Side-chain changes in a minibinder against a DUF1971 protein

The target was a bacterial DUF1971 domain-containing protein, and the sequence used may represent just one domain of it. Its binding site was built largely from loops, with some strand and helix residues.

Target sequence: MNYQNEALPQGAVKAGSTPSMTEETVVPGILKKHLAPKGKFGYLVVEEGALQFVWEDDADNVLDADPEHPILIFPERYHHVSITGKVRFRVEFYDVGGIDIADSLSNEGERPGEDFL

Starting binder, 79 residues: SQKIINFFIYMILYAASAGPESRYGKEAIYYQTEYLKKNPEKAEEILKKVEEYINEYFEGKNREAGLKILERVKKEAAQ

Here is the predicted structure of the unmutated complex.
């Protein structure tokens, strides 16, 4: 196993969350190369089972995740999730420094999945 | 299906986070509107469940932003 050793930054404020997803209900784009928006951290929380997480710029370093080992997803860094078995998980979005996403109606973000479905 | 509900919720969360007028925010809205246009018989159930989720699980200004995006999706899907 190869766990990430990162924690949510101090002052991180939860902006929202996906529903709990399983190997059968996961949004396909999460399994493809994509990134979190500028200014947002993702926090992948495994509720049951396990999954793998891969940074596209560090693909030889496959990370494991389970209920005791979540994944902190840095903004603007390409990644994907790999699922090989039964799992239930969610992705939480966090703002750093208490900035509410509704007040930052920014012009343009970066995302890799132009064919996200 | 639950996968489609999850997709809409993720797209709304992404559009609110990236900004609905950003390129990727507009794409997230577009994917939803196109799905509804291609699947009109499912639209009522999808939109109802997505609205219920936003009202229950999004908080504060994020809830307001999510509901505004959902209203835009509804409006553009009807065009």
């Amino acid at each position: 196993m190869n766990y990430q050793n990162e924690a949510l930054p101090q002052g991180a404020v939860k902006a929202g969350s996906t529903p709990s997803m399983t190997e059968e209900t996961v949004v396909p784009g999460i399994l493809k190369k994509h990134l979190a928006p500028k200014g947002k951290f993702g926090y992948l929380v495994v509720e049951e089972g396990a999954l793998q997480f891969v940074w596209e710029d560090d693909a030889d370093n496959v990370l494991d995740a389970d209920p005791e080992h979540p994944i902190l997803i840095f903004p603007e860094r390409y990644h994907h999730v790999s699922i090989t078995g039964k799992v239930r998980f969610r992705v939480e979005f966090y703002d750093v420094g208490g900035i509410d996403i509704a007040d930052s109606l920014s012009n343009e973000g970066e995302r890799p999945g132009e064919d996200f479905l | 299906s639950q996968k489609i509900i999850n997709f809409f919720i993720y797209m709304i969360l992404y559009a609110a986070s990236a900004g609905p007028e950003s390129r990727y925010g507009k794409e997230a809205i577009y994917y939803q509107t196109e799905y509804l246009k291609k699947n009109p018989e499912k639209a009522e159930e999808i939109l109802k469940k997505v609205e219920e989720y936003i009202n229950e699980y999004f908080e504060g200004k994020n809830r307001e932003a999510g509901l505004k995006i959902l209203e835009r999706v509804k409006k553009e899907a009807a065009q």

All structures and outcomes here were computed, with no binding measurements behind them.

In the starting model, the binder's first helix laid F7, Y10, M11 and L13 against a mostly nonpolar surface that included target V27, I30, F93 and F116. Its second helix met the target loop carrying R111 and E114, while its third and fourth reached target A15 to P19. Each step made substitutions in the incumbent, meaning the best binder so far. They came in pairs, so their individual effects could only be inferred.

Step 1. M11F changed a first-helix methionine that rested on target F116, and R23H a second-helix arginine that touched target E108. Predicted target engagement fell far below the incumbent's. No reliable pose emerged, so there were no new contacts to interpret. A rigid ring may have fitted poorly in place of either flexible side chain.

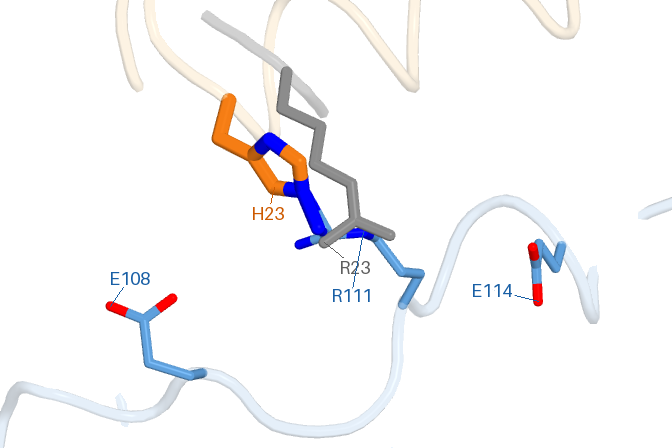
R23H, with the old side chain in gray, the new one in orange, and target E108, R111 and E114 in blue. The close-ups each come from a single predicted structure, whose polar contacts are dashed; some don't hold up in repeat predictions, and the text doesn't count them.

Step 2. Q2R replaced a glutamine that met target T25 from the start of the first helix, and E21S a loop glutamate with no lasting target contact. The computed consequence for complex formation was a large loss. The binder could not be placed with confidence, leaving the cause open, although both substitutions shifted its charge in the positive direction.

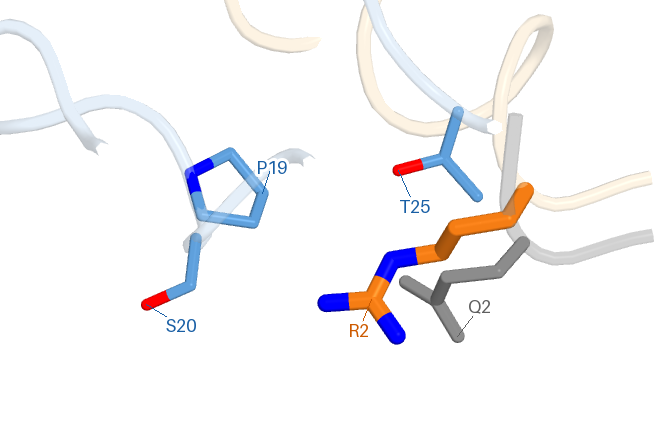
Q2R with target P19, S20 and T25.

Step 3. A16G altered a first-helix alanine without a steady target partner. Y31F removed the hydroxyl from a second-helix tyrosine that touched target E114 and hydrogen-bonded to its backbone. Predicted affinity was greatly diminished, and the pose was uncertain. Glycine tends to loosen helices, and a phenylalanine side chain cannot donate that hydrogen bond, so either could have contributed.

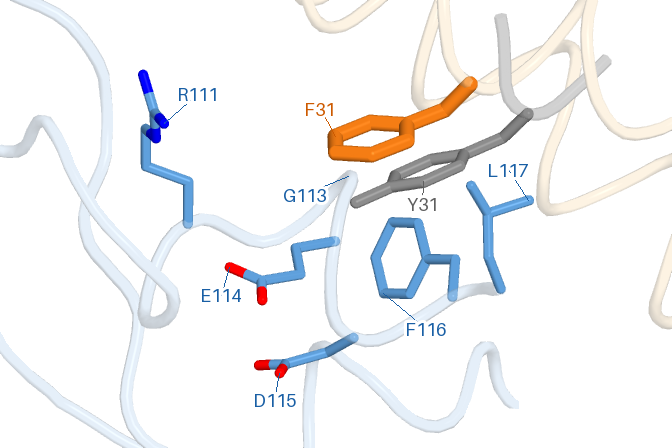
Y31F with target R111 and G113 to L117.

Step 4. A18V enlarged an alanine that grazed target P37 from the end of the first helix, and P20E replaced a loop proline with no settled target contact. Modelled engagement was reduced relative to the incumbent. V18 sat against target P37 and E20 found no partner, while binder S17 and R23 lost target F93 and E108, respectively. The branched valine may have nudged the helix end out of position.

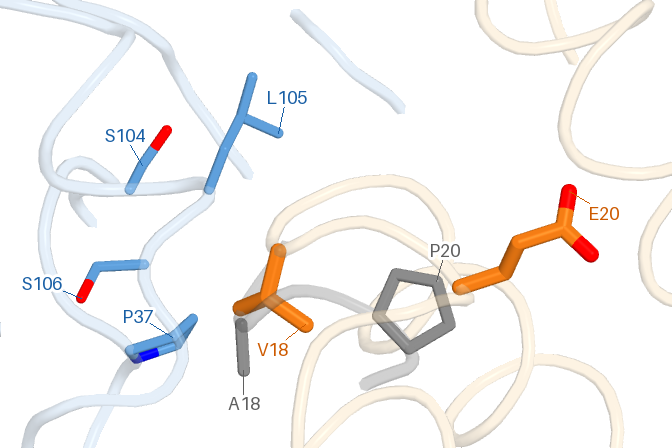
A18V and P20E with target P37 and S104 to S106.

Step 5. P20S changed the same loop proline, and E27D shortened a second-helix glutamate that formed a salt bridge with target R111. The predicted consequence for complex formation was a gain, and this variant became the incumbent. Neither new residue held a steady target contact. Binder S17 and R23 again lost target F93 and E108, and binder Y31 lost its hydrogen bond to target E114. The contacts therefore did not explain the gain; a more flexible loop was one possibility.

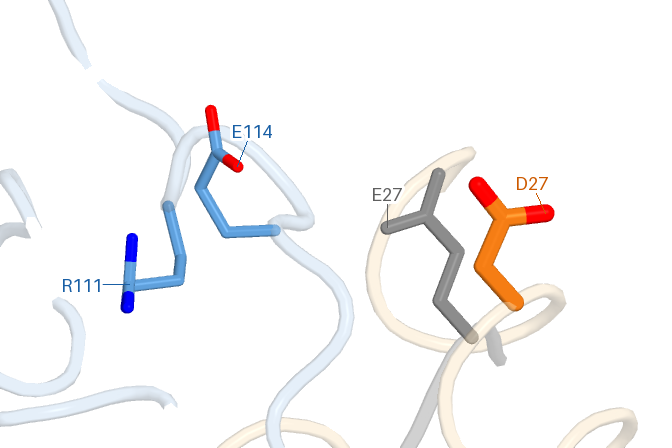
E27D with target R111 and E114.

Step 6. Q2L replaced the glutamine beside target T25, and E59H a loop glutamate whose backbone hydrogen-bonded to that of target A15. Expected affinity dropped sharply. L2 still touched target T25, and H59 kept the backbone bond while leaning on target K14 and A15. Binder Y14 lost target A36, but such modest changes hardly accounted for the size of the drop.

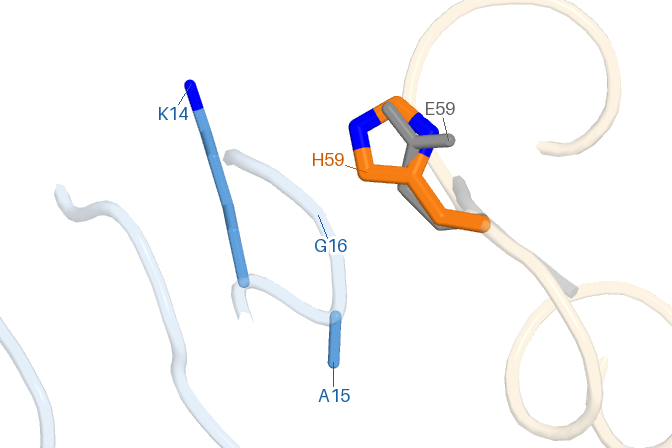
E59H with target K14, A15 and G16.

Step 7. Q2I and E59Q changed the same two residues, the neighbours of target T25 and A15. Computed engagement was much reduced, and no dependable pose was found. Every replacement of binder Q2 had now accompanied a large loss, suggesting that glutamine suited this helix end, though it was never changed alone.

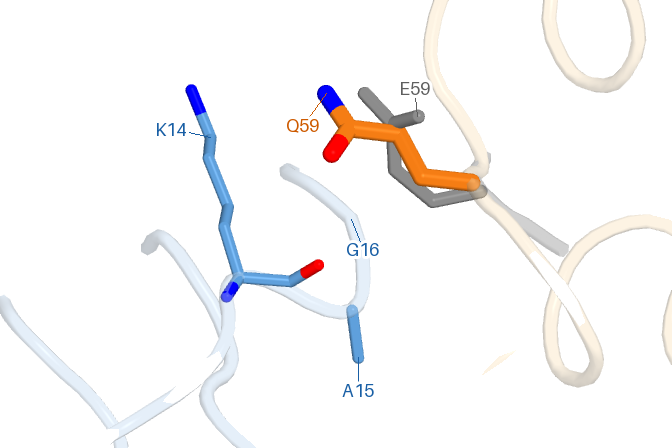
E59Q with target K14, A15 and G16.

Step 8. Y10F and Y14F removed two hydroxyls from the first helix. Y10 had touched target T18, V27, I30, F93 and F116; Y14 had touched target L35 to P37 and F116, hydrogen-bonding to the L35 backbone. Complex formation was predicted to improve, and both substitutions were carried forward. F10 added target M21 and V91 but left F116, while F14 lay against target P37, F93, P112 and F116. Binder Y24 took over the hydrogen bond to target L35 and reached A36 and P37. Burying a hydroxyl is costly without a good partner, so plain rings probably suited this nonpolar surface, especially with another donor available.

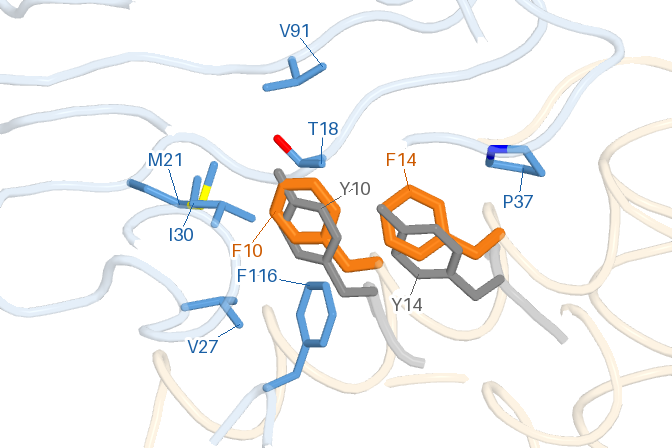
Y10F and Y14F with target T18, M21, V27, I30, P37, V91 and F116.

Step 9. L13A trimmed a first-helix leucine resting on target F93, and F14Y restored the hydroxyl to a ring touching target P37, F93, P112 and F116. Predicted affinity was far below the incumbent's. A13 still reached target F93, but Y14 kept only P37 and P112, and binder F10 exchanged target V91 and F93 for F116. The smaller side chain, the added polarity or both probably disturbed the hydrophobic cluster.

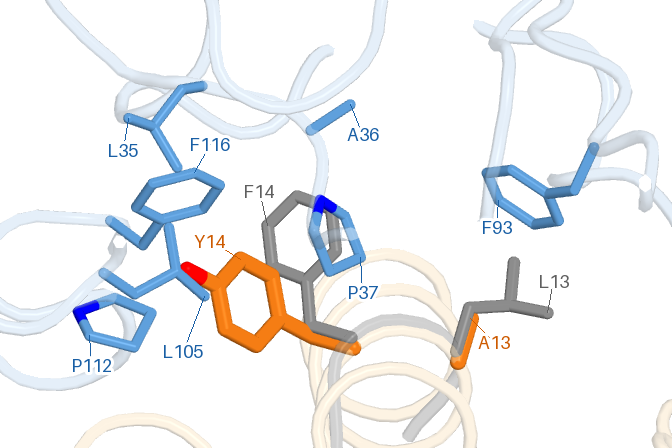
F14Y and L13A with target L35 to P37, F93, P112 and F116.

Step 10. K3E reversed the charge of a first-helix lysine lying against target T25 and P28. F14I removed the ring that met target P37, F93, P112 and F116. Modelled engagement fell steeply, with no trustworthy pose to inspect. Isoleucine may have been unable to span the surface that the ring covered, though the charge reversal could also have mattered.

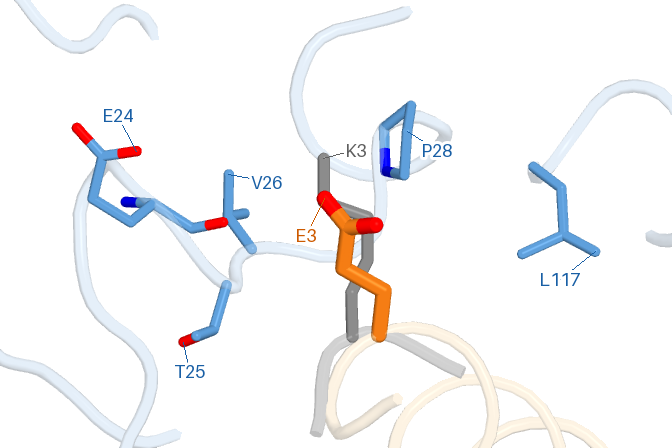
K3E with target E24 to V26, P28 and L117.

Step 11. Y24N replaced the second-helix tyrosine that hydrogen-bonded to target L35 and touched L35 to P37, R111 and P112. F58V shrank a loop residue that only brushed target A15 and S17. The computed result for complex formation was a heavy loss, and the binder's placement was unresolved. Asparagine was probably too short to bridge the two target loops, and F58 may also have supported the binder's own fold.

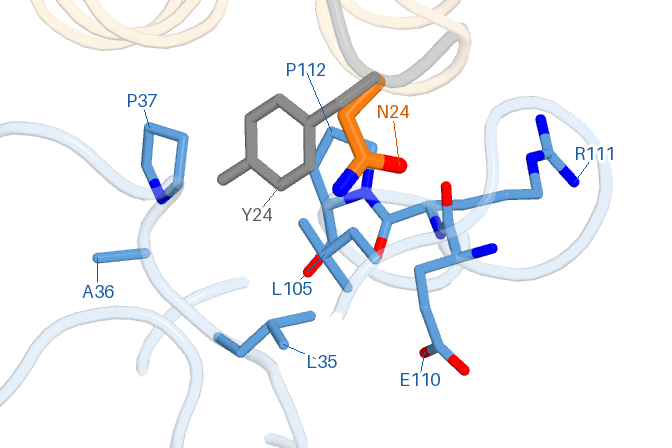
Y24N, laid onto the earlier design's pose, with target L35 to P37 and E110 to P112.

Step 12. Y24F removed only the hydroxyl from that bridging tyrosine, and E59Q neutralized the glutamate paired with the backbone of target A15. Predicted affinity was about the same, so the incumbent stayed. F24 lost the hydrogen bond to target L35 but kept its packing partners, and Q59 kept the backbone bond while settling against target A15. The ring at position 24 thus seemed more important than its hydroxyl. Tolerance of E59Q here also pointed toward Q2I as the trouble in step 7, albeit in a different background.

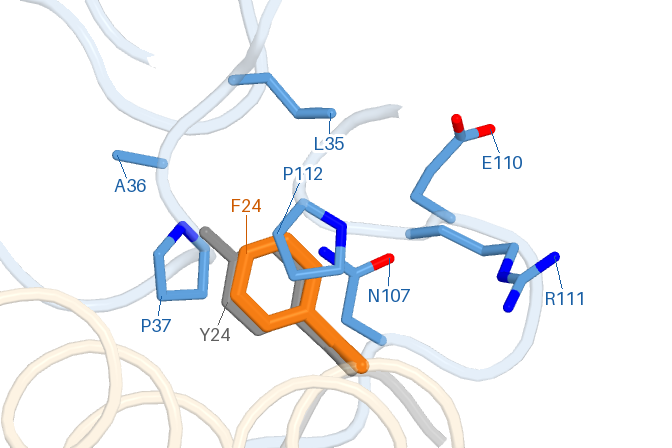
Y24F with target L35 to P37, N107 and E110 to P112.

Step 13. K3V replaced the lysine against target T25 and P28, and E59L the glutamate bonded to target A15. Computed engagement improved, making this the new incumbent. V3 touched only target T25, while L59 kept the backbone bond and lay along target K14 to G16. Binder Y57 gained a backbone-to-backbone bond with target S17, and binder I9 and M11 reached target T18 and P112, although binder F10 and F14 left target F93. Leucine may have helped seat its loop along the target strand, but valine's share could not be separated.

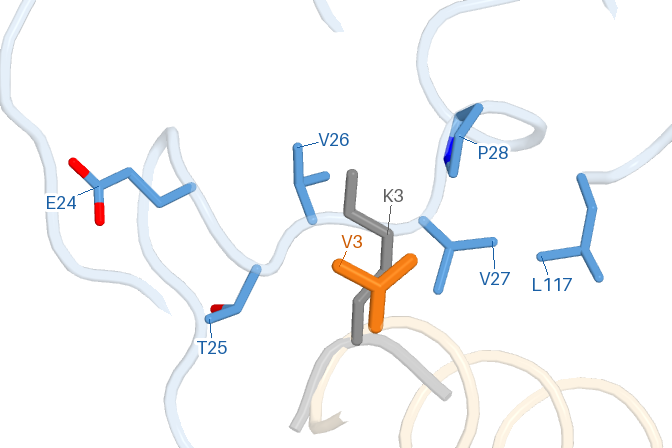
K3V with target E24 to P28 and L117.

Step 14. M11V shortened the methionine resting on target P112 and F116, and A28L enlarged a second-helix alanine that skimmed target P112. Complex formation suffered a large predicted loss. V11 had no stable target contact, whereas L28 pressed on target P112. Binder F10 shifted from target M21 and V27 toward F93 and F116. Leucine's added bulk apparently did not replace methionine's reach, and may itself have displaced the helices.

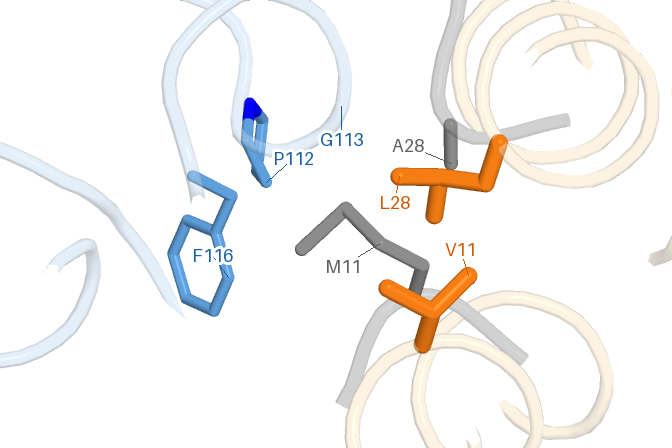
M11V and A28L with target P112, G113 and F116.

Step 15. F7L replaced a first-helix ring touching target V27, F116 and L117, and F58M a loop ring that by now met target F93. Expected affinity was much diminished. L7 kept the same partners, but M58 left target F93 and only grazed A15 and G16. Binder I4, N6 and I9 also lost contacts. Either ring may have provided a shape that a more flexible nonpolar chain could not reproduce.

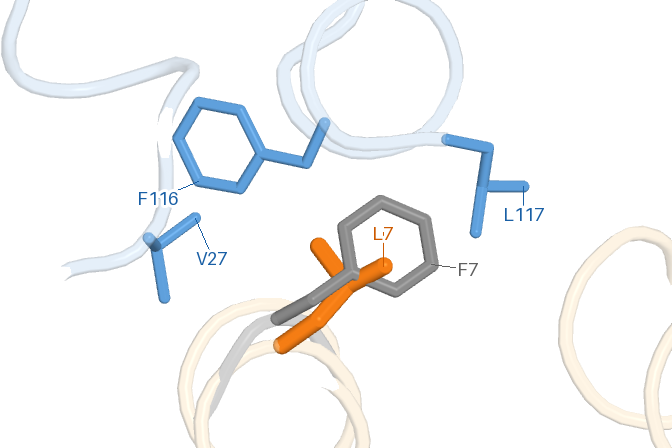
F7L with target V27, F116 and L117.

Step 16. G19K changed a loop glycine with no regular target contact. Y57Q replaced a third-helix tyrosine that lay on target P19 and shared a backbone hydrogen bond with target S17. Predicted engagement was reduced. K19 scarcely reached target S104, and Q57 held neither of the tyrosine's contacts. Glutamine has the same backbone groups, so the ring's packing on proline may have been what kept that bond aligned.

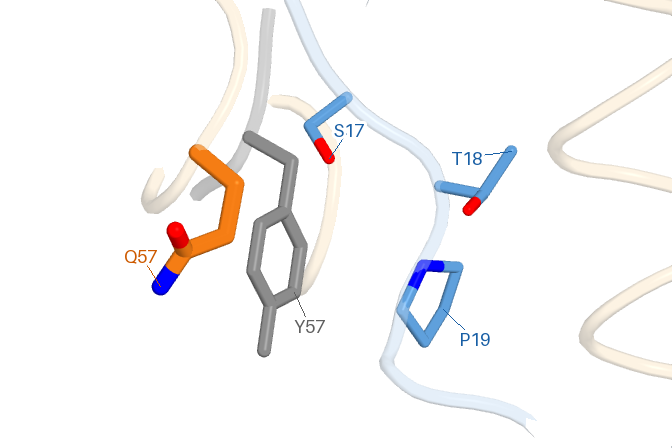
Y57Q with target S17, T18 and P19.

Step 17. Y35I replaced a second-helix tyrosine against target L117, and Y53F a third-helix tyrosine against target P19. The modelled consequence for complex formation was a large loss. I35 made only glancing contact with target L117, while F53 spread across target S17 to P19. Binder I4 and M11 lost target L117 and F116, respectively. A looser hold on that end of the target was a plausible cause, though the missing hydroxyl at position 53 could not be excluded.

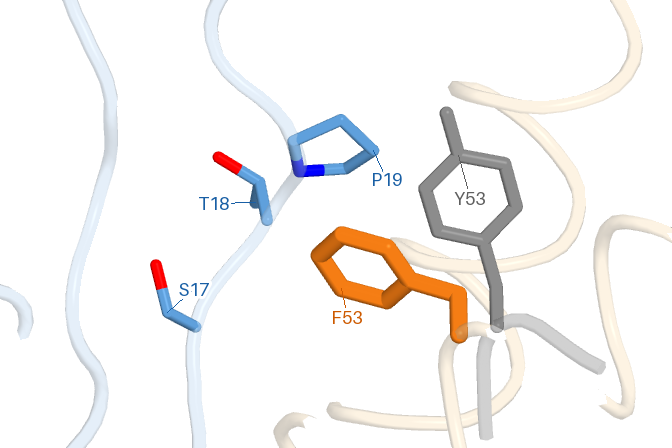
Y53F with target S17, T18 and P19.

Step 18. F10H changed the ring lying among target T18, M21, V27 and I30, and S20N a loop serine without a steady target partner. Computed affinity fell far short of the incumbent's. H10 retained only target T18, and N20 remained unengaged. The smaller, more polar histidine probably matched the surrounding nonpolar side chains poorly.

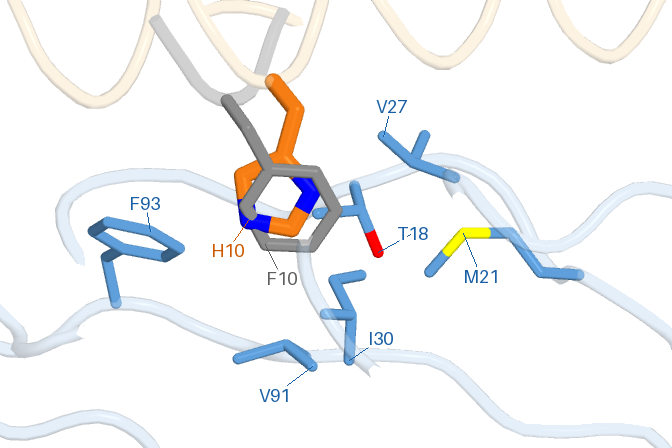
F10H with target T18, M21, V27, I30, V91 and F93.

Step 19. N6W replaced a first-helix asparagine that touched target M21 and hydrogen-bonded to the T25 backbone. Y31K replaced a tyrosine that lay on target P112 and F116 and bonded to the G113 backbone. Predicted engagement was greatly reduced. W6 covered target P19, M21, T25 and V27 but lacked the hydrogen bond. K31 bonded to the backbones of target G113 and E114 and touched D115, leaving P112 and F116. The new contacts apparently did not make up for the lost bond, the lost aromatic packing or both.

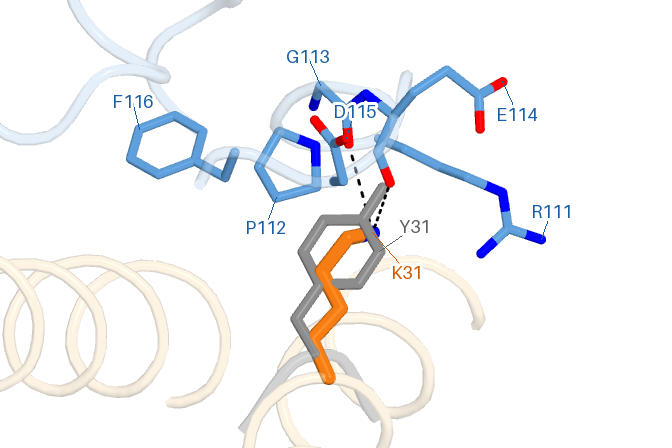
Y31K with target R111 to F116.

The best design overall was the incumbent from step 13, carrying K3V, Y10F, Y14F, P20S, E27D and E59L. It was predicted to bind far better than the start, and its interface was modelled with confidence. In that model, binder D27 formed the salt bridge with target R111 that had been absent in step 5.

Final sequence: SQVIINFFIFMILFAASAGSESRYGKDAIYYQTEYLKKNPEKAEEILKKVEEYINEYFLGKNREAGLKILERVKKEAAQ

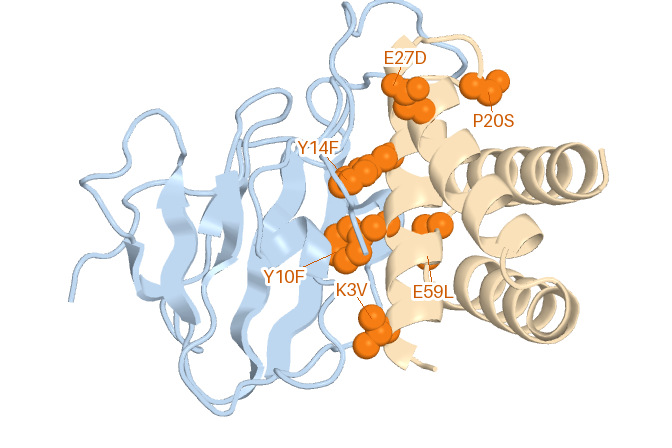
The final complex, with the target in pale blue, the binder in pale orange, and side chains that differ from the start as orange spheres.

The predictions favored a hydrophobic face on the binder's first helix: F7 against target V27, F116 and L117; F10 against target M21, V27 and I30; M11 reaching target P112 and F116; L13 on target F93; and F14 between target P37 and P112. Phenylalanines at 10 and 14 together fared better than tyrosines.

Around that face, they favored aromatic residues at binder position 24 to bridge two target loops, at 31 and 35 along target P112 to L117, at 53 and 57 against target P19, and at 58 near target F93. Leucine at 59, together with valine at 3, accompanied more extensive backbone pairing along target A15 to S17. The hydrogen bonds went mostly to the target's backbone, including those from binder N6 and Y31, while the one from Y24 appeared dispensable. Serine at 20 with aspartate at 27 was also preferred, for unclear reasons.

Within the limits of paired substitutions, the predictions argued against replacing binder Q2, shrinking the central nonpolar side chains, making positions 10 or 14 more polar, or trading an interface ring for a nonaromatic chain, even one that made new contacts.